The target is the regulator of nucleoside diphosphate kinase from Phenylobacterium.

Target sequence: MTTDLPPIYATSEDYERLTALRDKLRPGPGARLLFDELARLQVAAPDVEPFARLGARVRYLNAQNQRIKTARLVMPKEETLHESSVTVTSPMGAALLGLQAGREFAWRDHGGSHRRVTVLEILD

Starting minibinder sequence: MEEFERKAKELIEILYKVENILDEAESIAESLLKDYAGKLSKEAYNEVLSGRVSIRIMQKATEWAIYYLWEAIKKARKQ

Co-folded model of the target and the binder:
Amino acid sequence: MTTDLPPIYATSEDYERLTALRDKLRPGPGARLLFDELARLQVAAPDVEPFARLGARVRYLNAQNQRIKTARLVMPKEETLHESSVTVTSPMGAALLGLQAGREFAWRDHGGSHRRVTVLEILD
Amino acid sequence: MEEFERKAKELIEILYKVENILDEAESIAESLLKDYAGKLSKEAYNEVLSGRVSIRIMQKATEWAIYYLWEAIKKARKQ
Repeated sequence: MTTDLPPIYATSEDYERLTALRDKLRPGPGARLLFDELARLQVAAPDVEPFARLGARVRYLNAQNQRIKTARLVMPKEETLHESSVTVTSPMGAALLGLQAGREFAWRDHGGSHRRVTVLEILD
Repeated sequence: MEEFERKAKELIEILYKVENILDEAESIAESLLKDYAGKLSKEAYNEVLSGRVSIRIMQKATEWAIYYLWEAIKKARKQ
């Protein structure tokens, strides 16, 4: 399925970390999506509006259940189970990576169902 | 093997419902931790935190279960 994809950004430092992760990425629920998203990731110019960088708190709308959640986007090694975080290797984390506020991203999940997320706000 | 796929999809549908319920539970747990951090004893707060960790574990397990069941369906189709 071909759609207009929103641009996704990373800081130069995050780009290096994410490239290293991609090289050793293991199979899992969000792995294929993350692999595809990393192929189109751009290093942000200094004046690019805020985006879902590593460490950012992201407020988002999950179209599947219409629930608004806030989570910190993290590398797998940084995930803790006693705070609100999503790892970039999860389906939702991969979908959020690099998006700016106001952007909507749609993808097919592992079973072929359509999923959609909207970034409402980048906090921090 | 069409019976296998039908039953596997039935299980996946149940797991999607579990996933949605756990998402709501996690949201409520987060609200409890946020809204009552200064209002609960340290001991009570730590019990809520442990419950939230348990919910997060169930969420991760559910996500992987769905993934593995779809993988099983895909492999069965190729046989």

Nothing here is measured experimentally; structures and binding effects alike are computational predictions.

E24F/E30K appears highly detrimental to predicted binding. In the binder's first helix, Glu24 only grazes target Arg67, and Glu30 only grazes target Ser84. The mutant has no reliable placement on the target, and such faint contacts do not explain so large a loss. The starting design remains the reference, the best design so far, on which each new mutant is built.

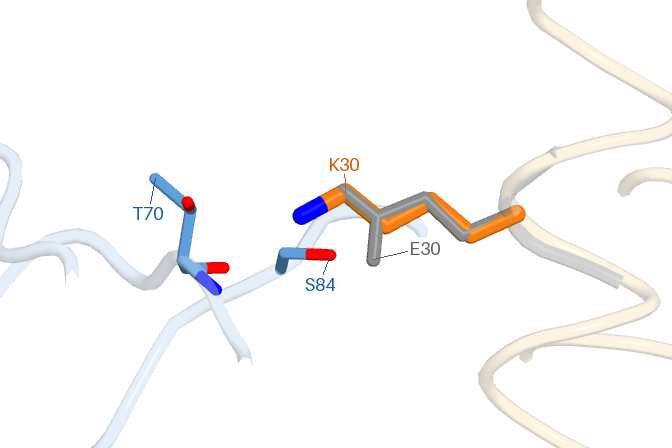
E30K overlaid on the reference pose near target Thr70 and Ser84, with the old side chain in gray, the new one in orange and target residues in blue. Only one of the repeated predictions is pictured each time, with dashes for its possible hydrogen bonds; the text counts only contacts that most of the models share.

With E19S/E71F, binding to the target drops sharply, per the model. Neither binder Glu19, in the first helix, nor Glu71, in the second, has a lasting target contact in the reference, yet the mutant finds no dependable binding position. The contacts leave this unexplained.

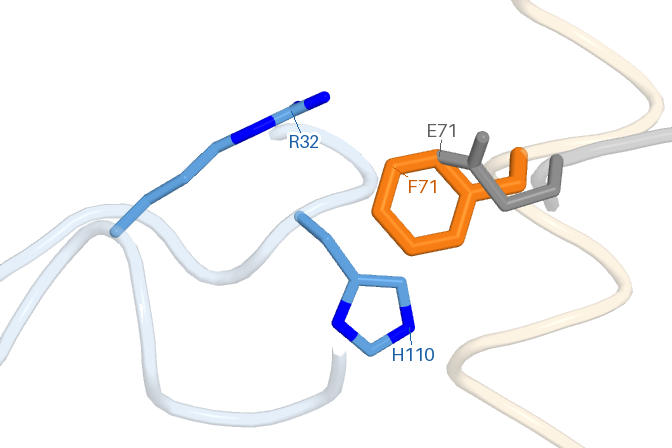
Binder edit E71F, with target Arg32 and His110.

Should E24P be adopted, the target is expected to be held about equally tightly. Binder Pro24 rests against target Arg67, which the glutamate only brushed, while binder Asn20 loses its hydrogen bond to that arginine. The two changes may offset each other. Proline usually strains a helix, but no net cost shows here. The edit is not kept.

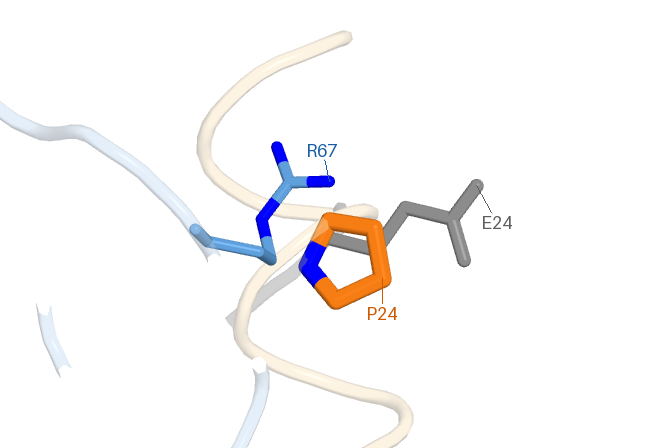
Binder edit E24P beside target Arg67.

The computed binding call for E63L/Y67H is a large loss. In the second helix, binder Glu63 lies against target Pro29 and Pro91, and binder Tyr67 covers target Gly28, Pro29 and His110. The mutant cannot be placed with confidence. Aromatic rings sit well on proline and on the exposed backbone of glycine, so the smaller, more polar histidine may cover this loop poorly, though the leucine could also be responsible.

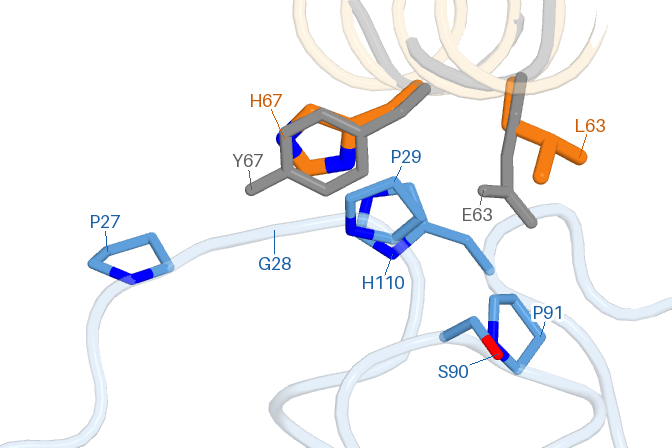
E63L/Y67H overlaid on the reference pose, with target Pro27, Gly28, Pro29, Ser90, Pro91 and His110.

The E24R/E71P mutant is predicted to show much weaker binding than the reference. Binder Glu24 and Glu71 make little or no contact beforehand, and no clear bound arrangement emerges afterward. An arginine at 24 could repel target Arg67, and a proline at 71 could distort the binder's second helix, but the two effects cannot be separated.

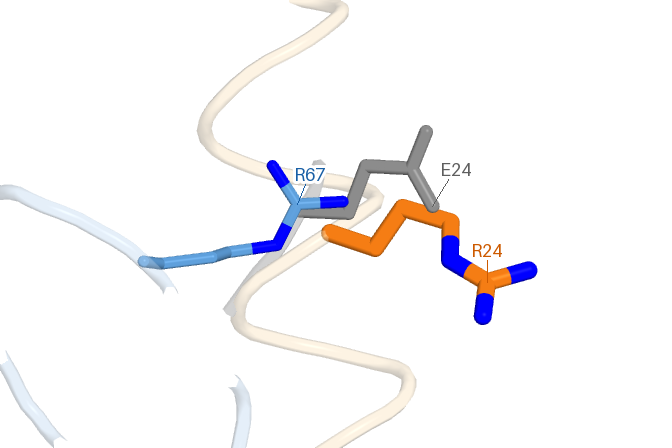
Binder edit E24R beside target Arg67.

Mutant L49F/E71Y is annotated as strongly affinity-lowering in the prediction. Binder Leu49, in the second helix, leans on target His82 in the reference; where the mutant sits is uncertain. Phenylalanine may be too bulky there. However, every mutant so far that replaces binder Glu71 fares badly, so suspicion also falls on that position.

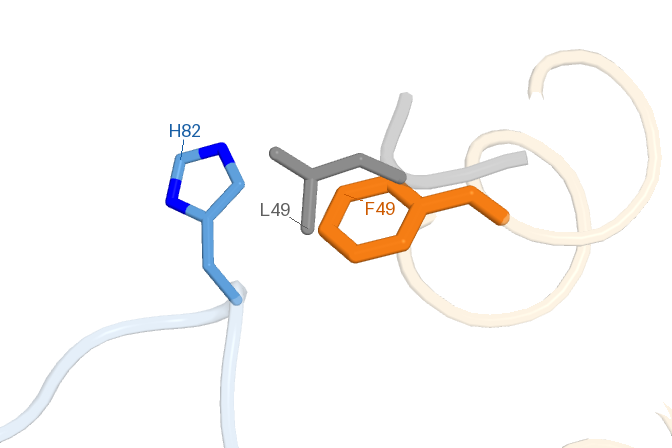
Binder edit L49F beside target His82.

R56W appears detrimental to modelled binding. Binder Arg56, midway along the second helix, forms a salt bridge with target Glu79, lies against Leu81 and donates a hydrogen bond to the Ser85 backbone. Tryptophan touches target Leu81, Glu83 and Ser84 but supplies neither polar link. Binder Arg52 gains a hydrogen bond to the target's Leu81 backbone, while binder Asn20 and Asp23 lose their polar links to target Arg67, and Asp23 its backbone hydrogen bond with target Lys69. Bulk seems a poor substitute for charge and hydrogen bonding at this acidic loop.

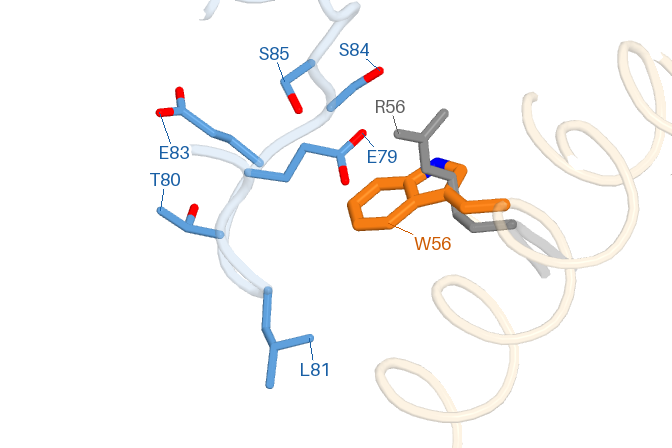
Binder edit R56W, with target Glu79, Thr80, Leu81, Glu83, Ser84 and Ser85.

Y67V is tried next; binding to the target drops steeply, per the model. The edit removes the binder ring that spans target Gly28, Pro29 and His110, and the mutant has no convincing docked position. This edit stands alone, so the loss belongs to position 67. Valine is probably too short to reach across both target loops, and its branching also suits a helix poorly.

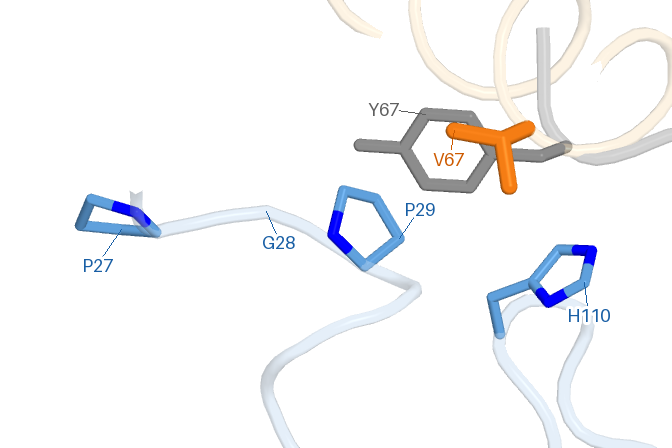
Binder edit Y67V, with target Pro27, Gly28, Pro29 and His110.

Should Y16K/L49D be adopted, the model has the target held about as tightly as before. Binder Tyr16, in the first helix, skims target Asp109 and Arg115; lysine instead hydrogen-bonds to target Ser113 but brings its positive charge near Arg115. At binder position 49, aspartate trades leucine's packing against target His82 for a hydrogen bond, and binder Arg56 adds a bond to the target's Leu81 backbone. Gains and costs plausibly cancel, and the starting design stays the reference.

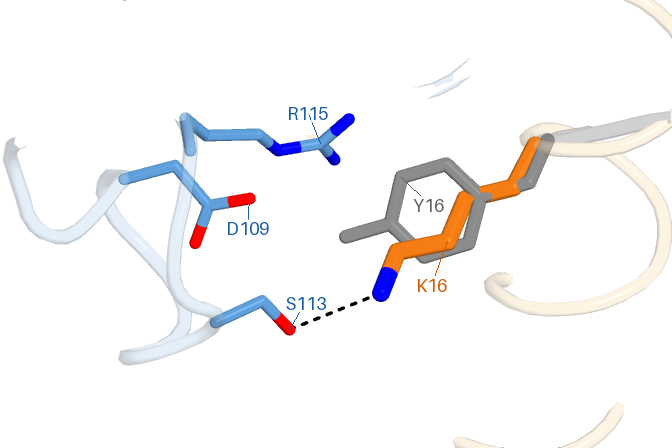
Binder edit Y16K, with target Asp109, Ser113 and Arg115.

The predicted binding call for R52Y is a gain. Binder Arg52, in the second helix, merely rests against target Glu83. Tyrosine spreads over target Leu81, His82 and Glu83 and hydrogen-bonds to the Ser84 backbone, which suggests that a flat ring with a polar tip fits this loop better than a flexible charged chain. Elsewhere, binder Asp23 settles against target Arg67 but loses its backbone hydrogen bond with target Lys69, binder Asn20 loses its bond to Arg67, and binder Lys34 approaches the like-charged target Arg57. R52Y is carried forward as the new reference.

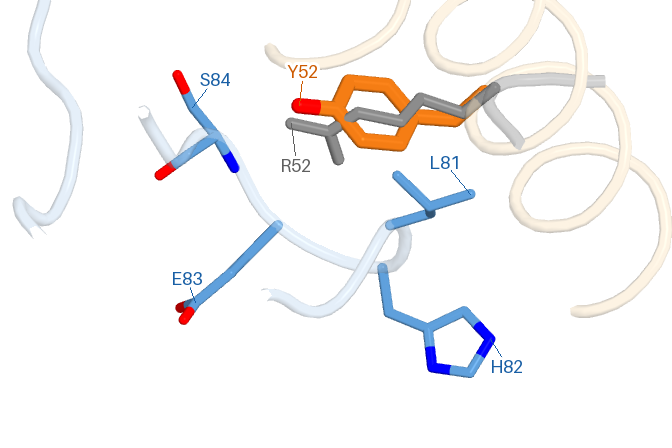
Binder edit R52Y, with target Leu81, His82, Glu83 and Ser84.

The D23E/R56M mutant is expected to bind far more weakly than the reference. Binder Asp23, in the first helix, hydrogen-bonds to target Asn65, nestles against Arg67 and Lys69, and pairs with the charge of Lys69; the longer glutamate keeps only that salt bridge. Binder Met56 still touches target Leu81 but gives up arginine's salt bridge to Glu79 and its hydrogen bonds to the backbone of target Thr80, Glu83 and Ser85. Binder Tyr52 and Val53 also come away from target His82, although binder Lys34 no longer sits near target Arg57. Thinner polar contact on both helices is the likely cause, with each edit's share unknown.

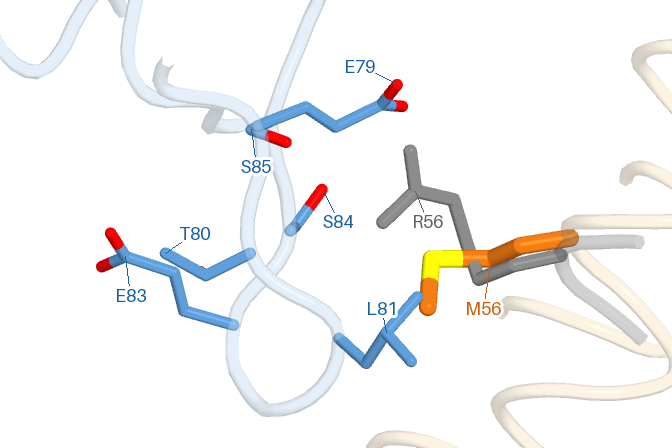
Binder edit R56M, with target Glu79, Thr80, Leu81, Glu83, Ser84 and Ser85.

The model marks E26K as severely affinity-lowering. Binder Glu26, in the first helix, makes a salt bridge with target Lys69 and a hydrogen bond with target Ser84. The mutant yields no trustworthy complex, presumably because reversing the charge turns attraction to Lys69 into repulsion.

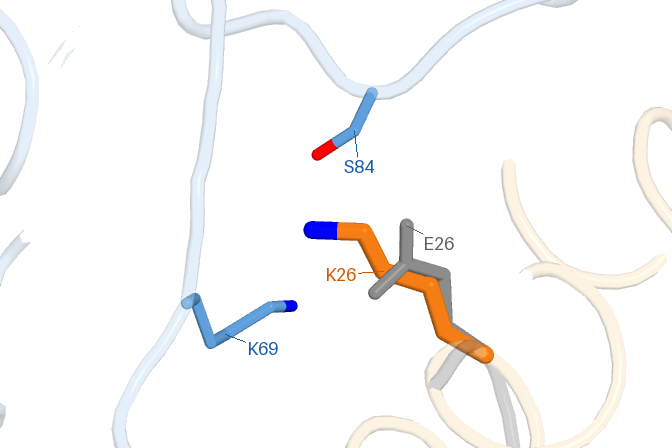
E26K overlaid on the reference pose, with target Lys69 and Ser84.

S27D/K74Y appears beneficial to predicted binding. Binder Ser27, in the first helix, hardly reaches target Lys69 in the reference, whereas aspartate lies against it and forms salt bridges with both it and target Arg67. Near the end of the second helix, binder Tyr74 keeps lysine's hydrogen bond to the backbone of target His110 and adds packing against that residue. Binder Asp23 also regains its backbone hydrogen bond with target Lys69. Either the extra acid at a basic patch or the ring beside histidine could account for the gain. Both edits join R52Y in the new reference.

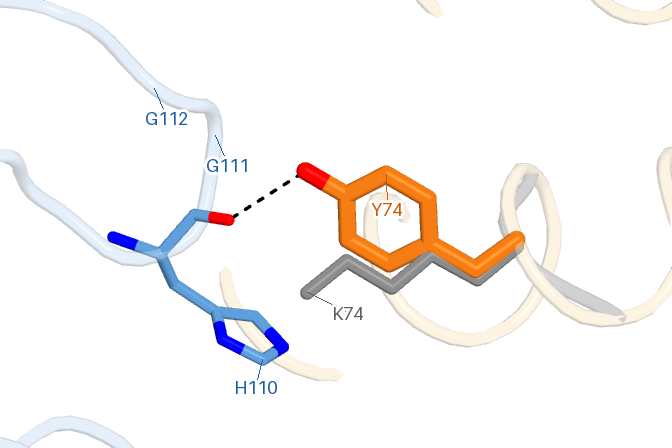
Binder edit K74Y, with target His110, Gly111 and Gly112.

With E71K, binding to the target drops, per the model. In the current reference, binder Glu71 hydrogen-bonds to target His110; lysine makes no lasting contact. Binder Tyr74 stops packing against His110, and binder Arg56 loses its bond to the target's Thr80 backbone. New hydrogen bonds from binder Tyr16 to target Asp109 and from binder Tyr67 to the target's Gly28 backbone do not make up the difference. The glutamate may help organize the contacts around His110, which would be consistent with the earlier paired edits at 71.

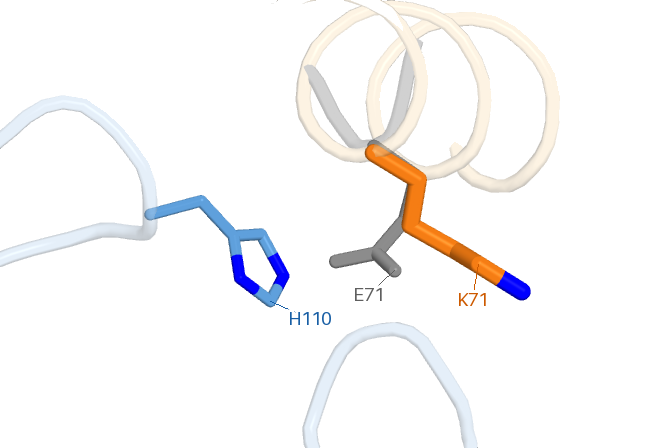
Binder edit E71K beside target His110.

Should S31A/S54N be adopted, the predicted hold on the target will be about the same. Binder positions 31 and 54, in the first and second helices respectively, have no persistent target contact before or after, which probably explains the indifference. Neither edit is kept.

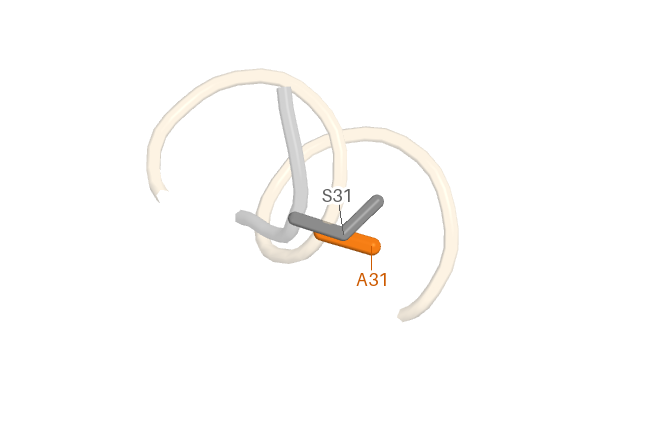
Binder edit S31A, with no target residue close enough to be drawn.

The modelled binding call for Y67D/Y74M is a heavy loss. The edits remove the binder's Tyr67 ring from target Gly28, Pro29 and His110, and its Tyr74 ring from His110, and the mutant's position on the target is unresolved. A short, charged aspartate seems ill suited to covering proline and glycine. That agrees with Y67V, although the methionine may contribute too.

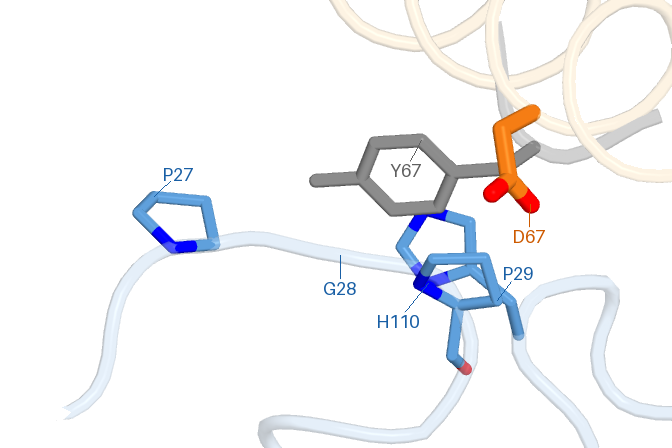
Y67D overlaid on the reference pose, with target Pro27, Gly28, Pro29 and His110.

The D35N mutant is predicted to show binding on par with the reference. Neither aspartate nor asparagine at this position in the binder's first helix keeps contact with the target, so the charge there seems to matter little. The edit is not carried forward.

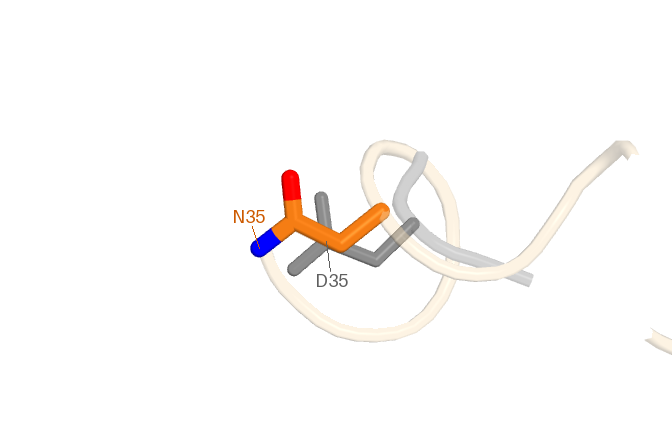
Binder edit D35N, with no target residue near enough to be shown.

The best design overall is S27D/R52Y/K74Y, which has a confidently modelled interface and is predicted to bind far better than the starting design.

Final sequence: MEEFERKAKELIEILYKVENILDEAEDIAESLLKDYAGKLSKEAYNEVLSGYVSIRIMQKATEWAIYYLWEAIYKARKQ

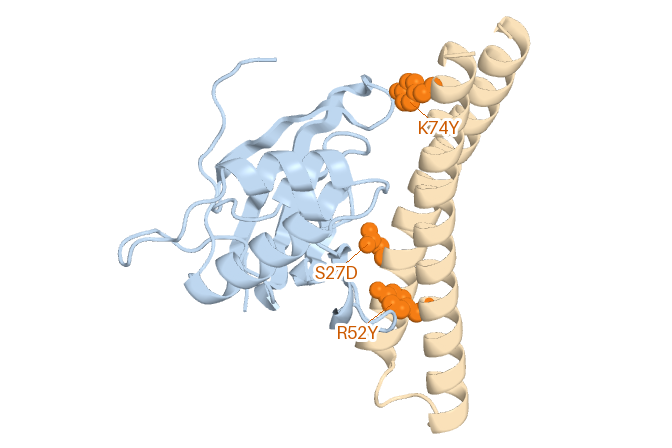
The whole final complex, with the target in pale blue, the binder in pale orange and the side chains of S27D/R52Y/K74Y as orange spheres.

On the binder's first helix, the predictions favor acidic side chains facing target Arg67 and Lys69: Asp23, Glu26 and Asp27, the last tested only together with Tyr74. Against the target stretch from Glu79 to Ser85, they favor a binder tyrosine at 52 for packing and backbone hydrogen bonding, and arginine at 56 for its charge and hydrogen bond donors. Binder Lys60 also pairs with target Glu79, while binder Leu49, Val53 and Ile57 give nonpolar cover to target Leu81 and His82; of these, only 49 is varied, and it tolerates aspartate alongside Y16K.

Farther along the second helix, the favored surface is aromatic, with binder Trp64, Tyr67, Trp70 and Tyr74 over the target loops around Pro29 and His110, supported by binder Glu63 and Glu71. The predictions argue against a positive charge at binder position 26 or 71, a smaller side chain at 67, and a hydrophobic replacement at 56. Mild edits at binder positions 31, 35 and 54, which have no steady target contact, offer no expected benefit.